Interviewer: The target is the bacterial UPF0303 protein SAMN04489732_123140: MTTATELLEQEGRLTFTRFDNETALALGEHLLAAARARSLPVTISVRRNGQRLFHAALPGTSADNDAWIERKSRVVDRYGHSSFLVGTQFREKGSSFEADSRLDPDLYAAHGGVFPVIVAGVGPIGTVGVSGLPQADDHAFVVEQLASFLAG

The starting minibinder is: SKMTKEELLEEIVKKFKKGARMGMDPLSAAIDSIEYMLFKRYGKNKEIMKKFEEVLEKFVNKYAKNGNKLSDDDFKEFKKEILKVMEEG

Predicted starting complex, target first:
Amino acid sequence: MTTATELLEQEGRLTFTRFDNETALALGEHLLAAARARSLPVTISVRRNGQRLFHAALPGTSADNDAWIERKSRVVDRYGHSSFLVGTQFREKGSSFEADSRLDPDLYAAHGGVFPVIVAGVGPIGTVGVSGLPQADDHAFVVEQLASFLAG
Amino acid sequence: SKMTKEELLEEIVKKFKKGARMGMDPLSAAIDSIEYMLFKRYGKNKEIMKKFEEVLEKFVNKYAKNGNKLSDDDFKEFKKEILKVMEEG
């Protein structure tokens, strides 16, 4: 079980020096290529400052996946941390996001799949995420693809 | 008021079924709610909570592998496995 400490450490390591529209497009294409190669039933989203810069929906998804990405993205925008980290922080305290956050569950969901786009020296400025897999797998896929994207 | 063990079990199965019928993200949300319900009753016993989490993970993974589906027999087995852990706690 990945701890909140480990999830926070991911955010310190998976950072960008800049994140313009071409970078967002390249990141989205990187995720899409990997998801297609693995036949993953996911919807992919990259956003910066509220602008949708990349969106792709693979077979097996529907408009409901869009709604779940938005709920998870609102958590990231609000807390400045991945949706998996936020949910894990509540769980480690013996609580749940839905029970104790005081936020509307129709608008916010704190389970894995969306990660902050973090620019070094600036902080979080956007989101990258998927919806369609078990939450730990959604999160892991995004983290794996961020790591490979940033390495190359 | 405090639920009986049987009432808690029925609520857990109901939430799990509802989430599974709606999709993977609804199921993930249902799992988080179920874990919280179990934590309130069993949270002082870390080993029992770990066993609950293992059962939940098993069936979410089965759901995903089956193209986001579980059979009626799967739900019956889920109920049996949760009950078994409840009886150990």
């Amino acid at each position: 079980m990945t701890t909140a400490t480990e999830l926070l450490e991911q955010e310190g390591r998976l950072t960008f020096t800049r994140f313009d529209n071409e970078t967002a497009l390249a990141l989205g294409e990187h995720l899409l290529a990997a998801a297609r190669a693995r036949s993953l039933p996911v919807t992919i989203s990259v956003r910066r400052n509220g602008q949708r810069l990349f969106h792709a929906a693979l077979p097996g998804t529907s408009a409901d996946n869009d709604a779940w990405i938005e709920r998870k993205s609102r958590v990231v925008d609000r807390y400045g941390h991945s949706s998996f980290l936020v949910g894990t922080q509540f769980r480690e305290k013996g609580s749940s996001f839905e029970a104790d956050s005081r936020l509307d569950p129709d608008l916010y969901a704190a389970h894995g799949g969306v990660f902050p786009v973090i620019v070094a020296g600036v902080g979080p400025i956007g989101t990258v995420g998927v919806s369609g897999l078990p939450q730990a797998d959604d999160h892991a896929f995004v983290v794996e693809q961020l790591a490979s994207f940033l390495a190359g | 008021s405090k639920m009986t063990k049987e009432e808690l079990l029925e609520e857990i199965v109901k939430k799990f079924k509802k989430g599974a019928r709606m999709g993977m993200d609804p199921l993930s949300a249902a799992i988080d709610s179920i874990e919280y319900m179990l934590f309130k009753r069993y949270g002082k016993n870390k080993e029992i909570m770990k066993k609950f989490e293992e059962v939940l993970e098993k069936f979410v993974n089965k759901y995903a592998k089956n193209g986001n589906k579980l059979s009626d027999d799967d739900f019956k087995e889920f109920k049996k496995e949760i009950l078994k852990v409840m009886e150990e706690g």

Designer: Every structure and every effect on binding here is a computed judgment of a predicted interface, not a measurement.

Interviewer: Does Ser28Asp/Ala29Val/Phe39Asn push the binder's affinity up or down?

Designer: Up, by prediction, so this mutant becomes the incumbent. All three substitutions lie in helix 2. Asp28 keeps serine's contact with target His111 and also meets target Gln135, hydrogen bonding to its backbone. Val29 reaches beyond target Trp68 to Glu98 and His111, while Asn39 touches target Gly94 as phenylalanine did. Nearby, binder Asp32 switches its hydrogen bond from target Gln135 to His111. A snugger fit around that histidine may help, but no single substitution can take the credit.

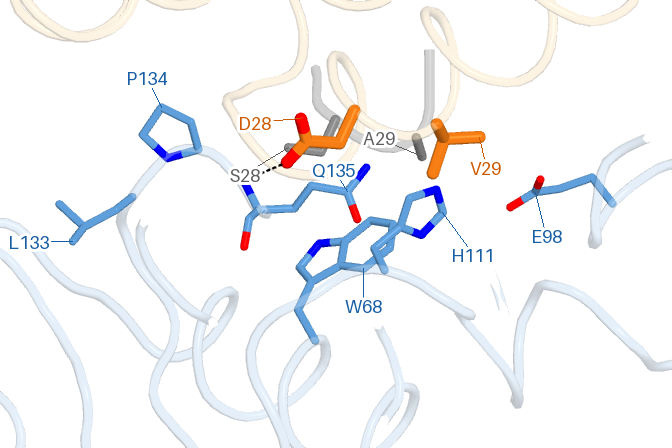
Ser28Asp/Ala29Val near target Trp68, Glu98, His111 and Gln135, with old side chains gray, new ones orange and target residues blue. Dashes in these pictures mark polar contacts in a single prediction; some don't hold up in repeat predictions, and the text doesn't count them.

Interviewer: What is the impact of Ala64Ile on binding strength?

Designer: Predicted strength falls sharply. Either side chain on helix 3 rests against target Pro134, but with isoleucine, binder Val60 loses its own contact with that proline. The extra bulk may prop the helix away.

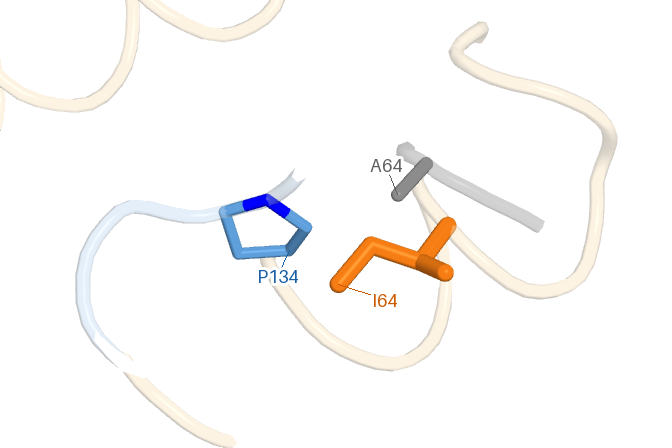
Ala64Ile beside target Pro134.

Interviewer: Does Glu35Leu improve complementarity with the target?

Designer: Yes, predicted binding improves, and Leu35 is carried forward. This helix 2 position only grazes target Arg91 before and after, so the contacts don't explain the gain. Leucine's strong preference for helices might contribute.

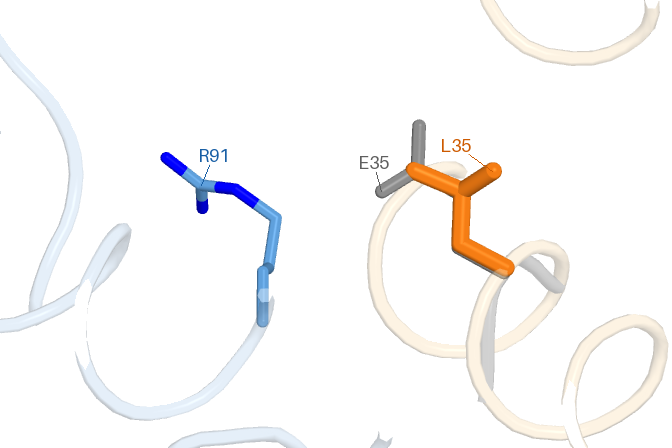
Glu35Leu beside target Arg91.

Interviewer: Which way does Met24Gly/Asp25Ile/Asp28Leu move affinity?

Designer: Far down, according to the prediction, which cannot place the binder reliably. In the incumbent, Met24 lies against target Leu133 and Pro134, Asp25 bonds with target Lys72 and Ser131, and Asp28 with the backbone of target Gln135. Glycine has no side chain to pack, and the hydrophobic replacements cannot form those polar bonds, though the individual costs are unresolved.

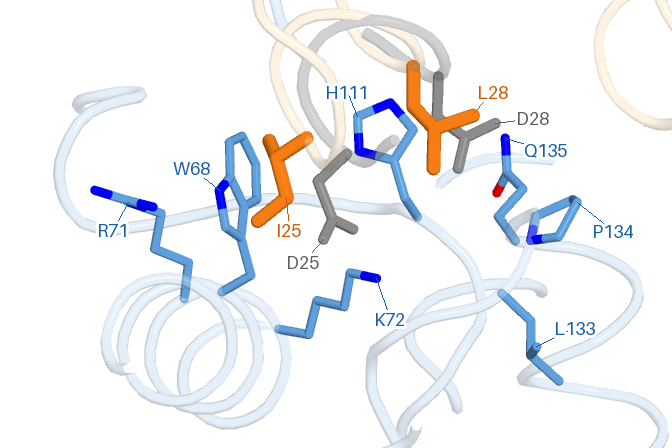
Asp25Ile/Asp28Leu laid onto the incumbent's pose, near target Trp68, Lys72, His111 and Gln135.

Interviewer: How does Glu53Thr affect binding strength?

Designer: Predicted strength is about the same, so the incumbent stays. On helix 3, threonine settles against target Met1, which glutamate only brushes. Closer contact with the end of the target's chain apparently adds little.

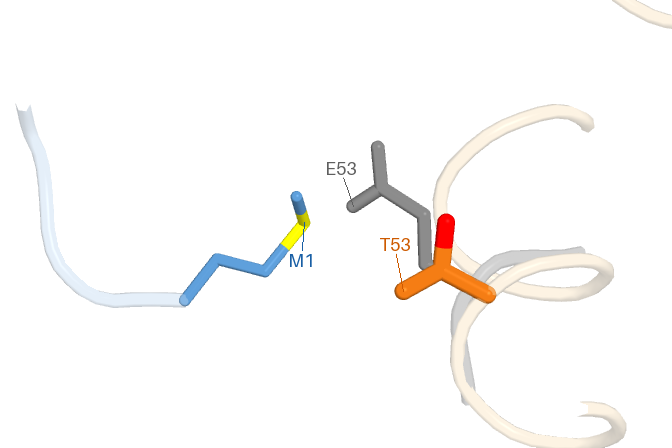
Glu53Thr beside target Met1.

Interviewer: Does Met24Trp/Val29Ser/Asp32His make a better fit?

Designer: No, modelled binding is much worse. Trp24 keeps methionine's contacts with target Leu133 and Pro134. Ser29 hydrogen bonds to target His111 but gives up valine's packing against target Trp68, Glu98 and His111. His32 trades the salt bridge to target Arg91 and the bond to His111 for a bond to target Gln135. Binder Ala64 also leaves target Pro134. Lost packing is a plausible cause, but these substitutions can't be separated.

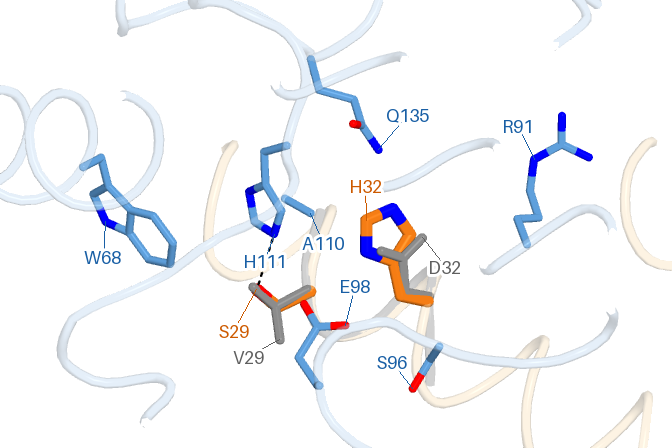
Val29Ser/Asp32His near target Trp68, Arg91, His111 and Gln135.

Interviewer: I'd welcome your opinion on whether Asp28Ser/Asp32Gln/Ala64Ile raises or lowers affinity.

Designer: It lowers predicted affinity greatly, leaving no trustworthy binding arrangement to inspect. It removes the aspartates that engage target Arg91, His111 and Gln135. However, Ala64Ile is very damaging alone, so this mutant doesn't show that either aspartate is essential.

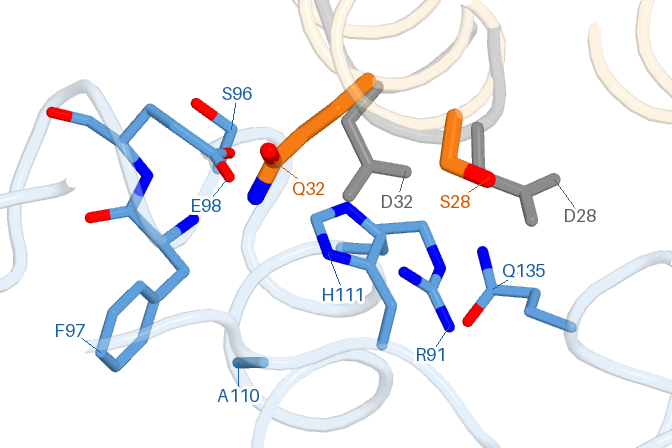
Asp28Ser/Asp32Gln laid onto the incumbent's pose, near target Arg91, Glu98, His111 and Gln135.

Interviewer: What does Asp25Val do to binding strength?

Designer: Computed strength drops steeply. Valine still touches target Trp68 from helix 2, but loses aspartate's salt bridge to target Lys72 and hydrogen bond to target Ser131. That suggests hydrophobic contact alone is not enough here.

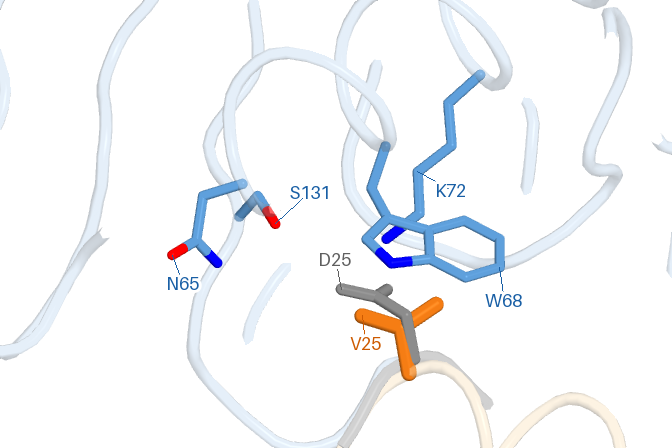
Asp25Val near target Asn65, Trp68, Lys72 and Ser131.

Interviewer: Does Asp25Tyr improve complementarity?

Designer: No, predicted binding is far worse. Tyrosine lies against target Trp68 and Lys72, and hydrogen bonds to the target's Ser131, Asp138 and the backbone of Gly132 and Leu133. Yet the salt bridge is gone, binder Asp28 loses its bond to target Gln135, and binder Val29 leaves target Glu98 and His111. Taken with valine, this suggests the site prefers a compact negative charge, which extra hydrogen bonds don't replace.

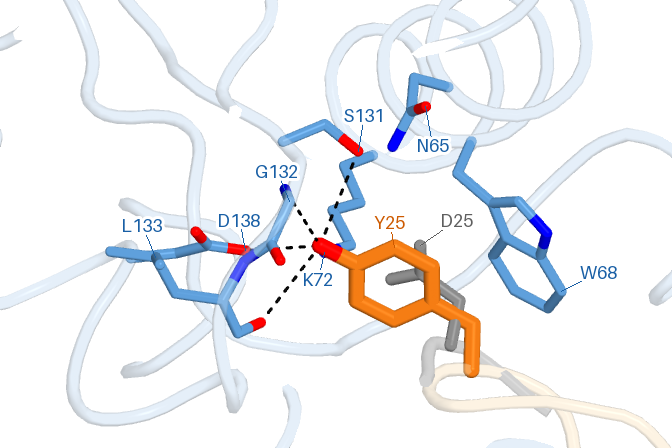
Asp25Tyr near target Trp68, Lys72, Ser131, Gly132, Leu133 and Asp138.

Interviewer: Does Asp32Leu send affinity up or down?

Designer: Neither, it seems from the prediction, and the incumbent keeps Asp32. Leucine loses the salt bridge to target Arg91 and leans on target His111 instead of hydrogen bonding to it. It also removes a negative charge near target Glu98, while binder Asp25 picks up a bond to target His111. These changes may offset each other, so a salt bridge need not be indispensable.

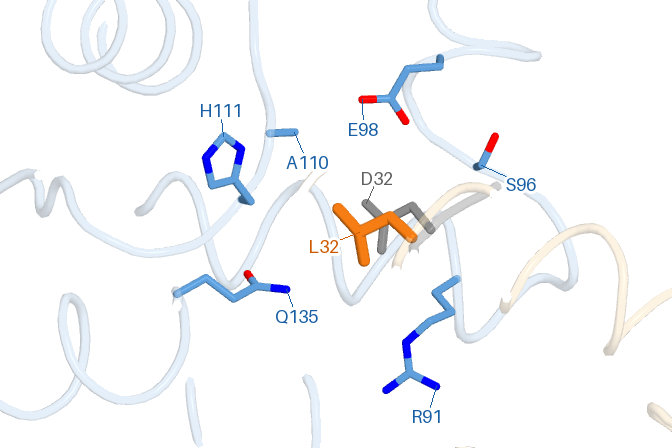
Asp32Leu near target Arg91, Glu98 and His111.

Interviewer: Identify the impact of Glu47Lys on binding strength.

Designer: Predicted strength is essentially unaffected, and the substitution isn't kept. Neither side chain at this helix 3 position makes lasting contact with the target, which probably explains why reversing the charge matters so little.

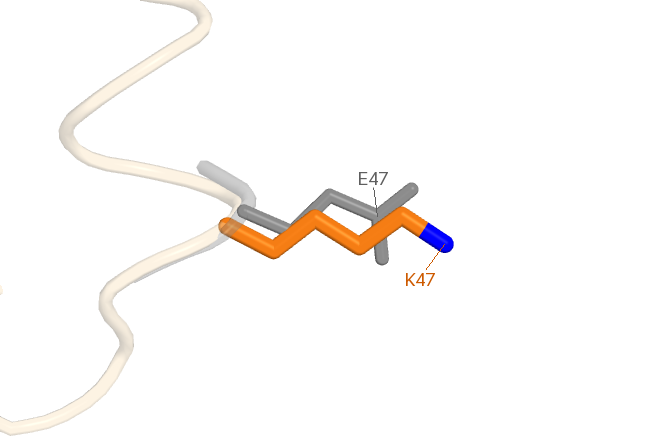
Glu47Lys, with no target residue close enough to draw.

Interviewer: Does Met24Pro improve the fit at the interface?

Designer: Yes, modelled binding improves, making this the incumbent. Proline keeps methionine's contacts with target Leu133 and Pro134 and adds Gly132. Binder Tyr63 now meets target Pro134, and binder Asn68, in a loop, hydrogen bonds to the backbone of target Gly132. Proline is often tolerated near the start of a helix, and its compact, rigid ring may let this target loop nestle closer.

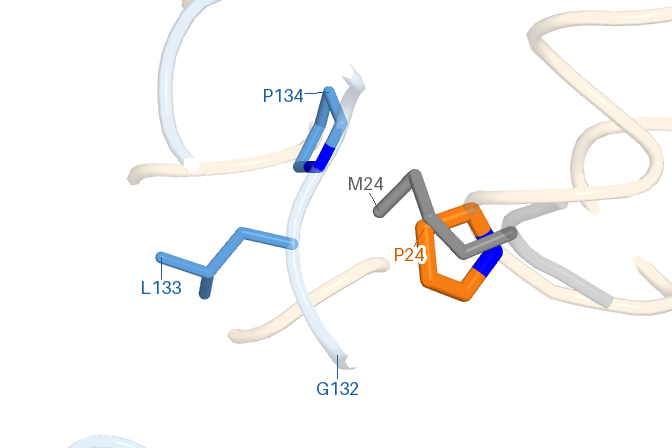
Met24Pro beside target Gly132, Leu133 and Pro134.

Interviewer: Would you expect Lys79Glu to raise or lower affinity?

Designer: Neither, as predicted affinity hardly moves, so Lys79 stays. The position is on helix 4, and neither residue steadily engages the target.

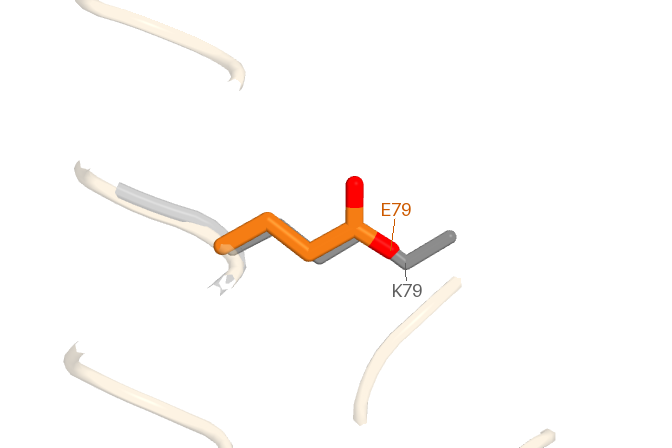
Lys79Glu, with no target residue close enough to draw.

Interviewer: How does binding strength respond to Leu35Glu/Glu53Arg/Val60Asp?

Designer: It is predicted to decrease greatly. Glu35 skims target Arg91 as leucine does, but undoes an earlier gain. Arg53 makes fuller contact with target Met1. Asp60 scarcely reaches target Pro134, where valine sits snugly, and binder Pro24 loses target Gly132. A charge probably suits the target's nonpolar proline ring poorly, though Val60Asp isn't isolated here.

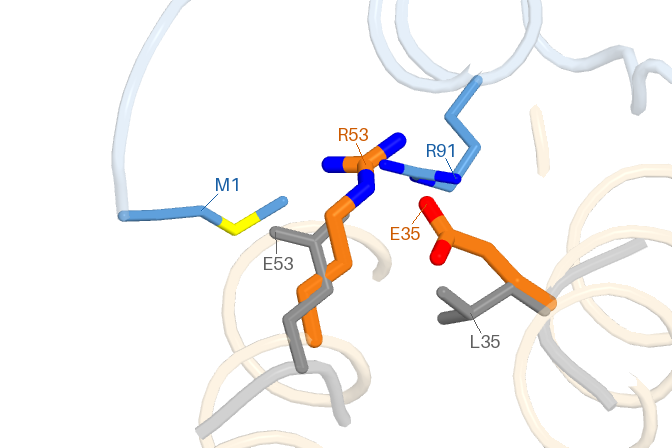
Leu35Glu/Glu53Arg near target Met1 and Arg91.

Interviewer: Does Glu81Asp improve complementarity?

Designer: No, computed binding is about unchanged, and the incumbent stands. Neither the longer nor the shorter acid has a stable target contact from helix 4.

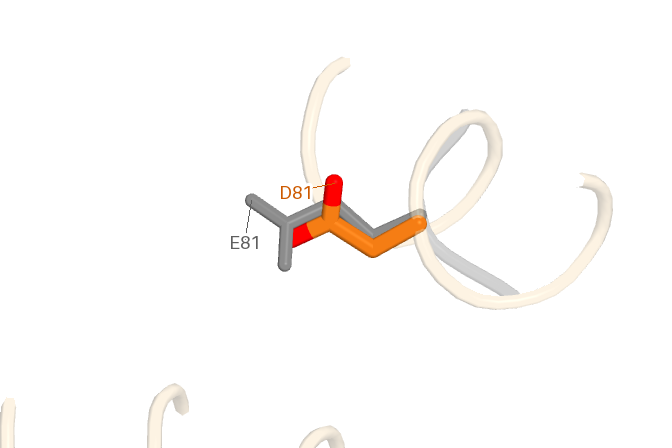
Glu81Asp, with no target residue close enough to draw.

Interviewer: Which design is best overall?

Designer: The one carrying Met24Pro/Ser28Asp/Ala29Val/Glu35Leu/Phe39Asn, predicted to bind far better than the start, with a confidently modelled interface: SKMTKEELLEEIVKKFKKGARMGPDPLDVAIDSILYMLNKRYGKNKEIMKKFEEVLEKFVNKYAKNGNKLSDDDFKEFKKEILKVMEEG

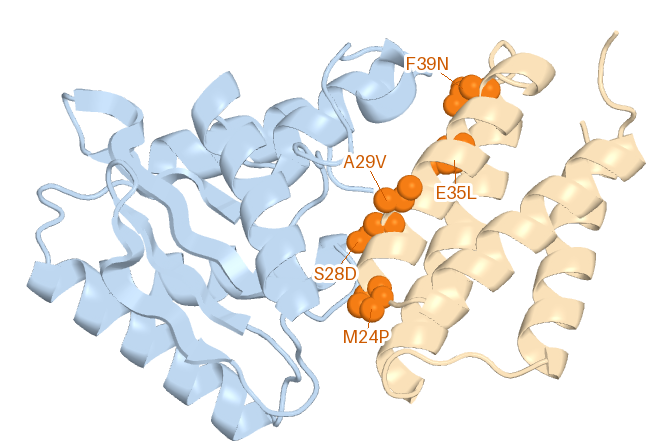
The final complex, with the target pale blue, the binder pale orange and side chains that differ from the start as orange spheres.

Interviewer: What does this target want from a binder?

Designer: The predictions favor an interface built on helix 2, with a small acid, Asp25, paired with target Lys72 and Ser131. Binder Pro26 and Val29 supply nonpolar contact with target Trp68, and binder Asp28 engages target His111 and Gln135, although Asp28, Val29 and Asn39 are supported only as a group. Leucine is favored over glutamate at binder position 35, while 32 accepts aspartate or leucine.

Against the target's Gly132 to Pro134 loop, they favor compact nonpolar binder residues, Pro24, Val60 and Ala64, joined by Tyr63 and Asn68. The substitutions at binder positions 47, 53, 79 and 81 make little difference. The predictions argue against trading Asp25 for a hydrophobic or aromatic residue, adding bulk at 64 and, less certainly, putting a charge at 60.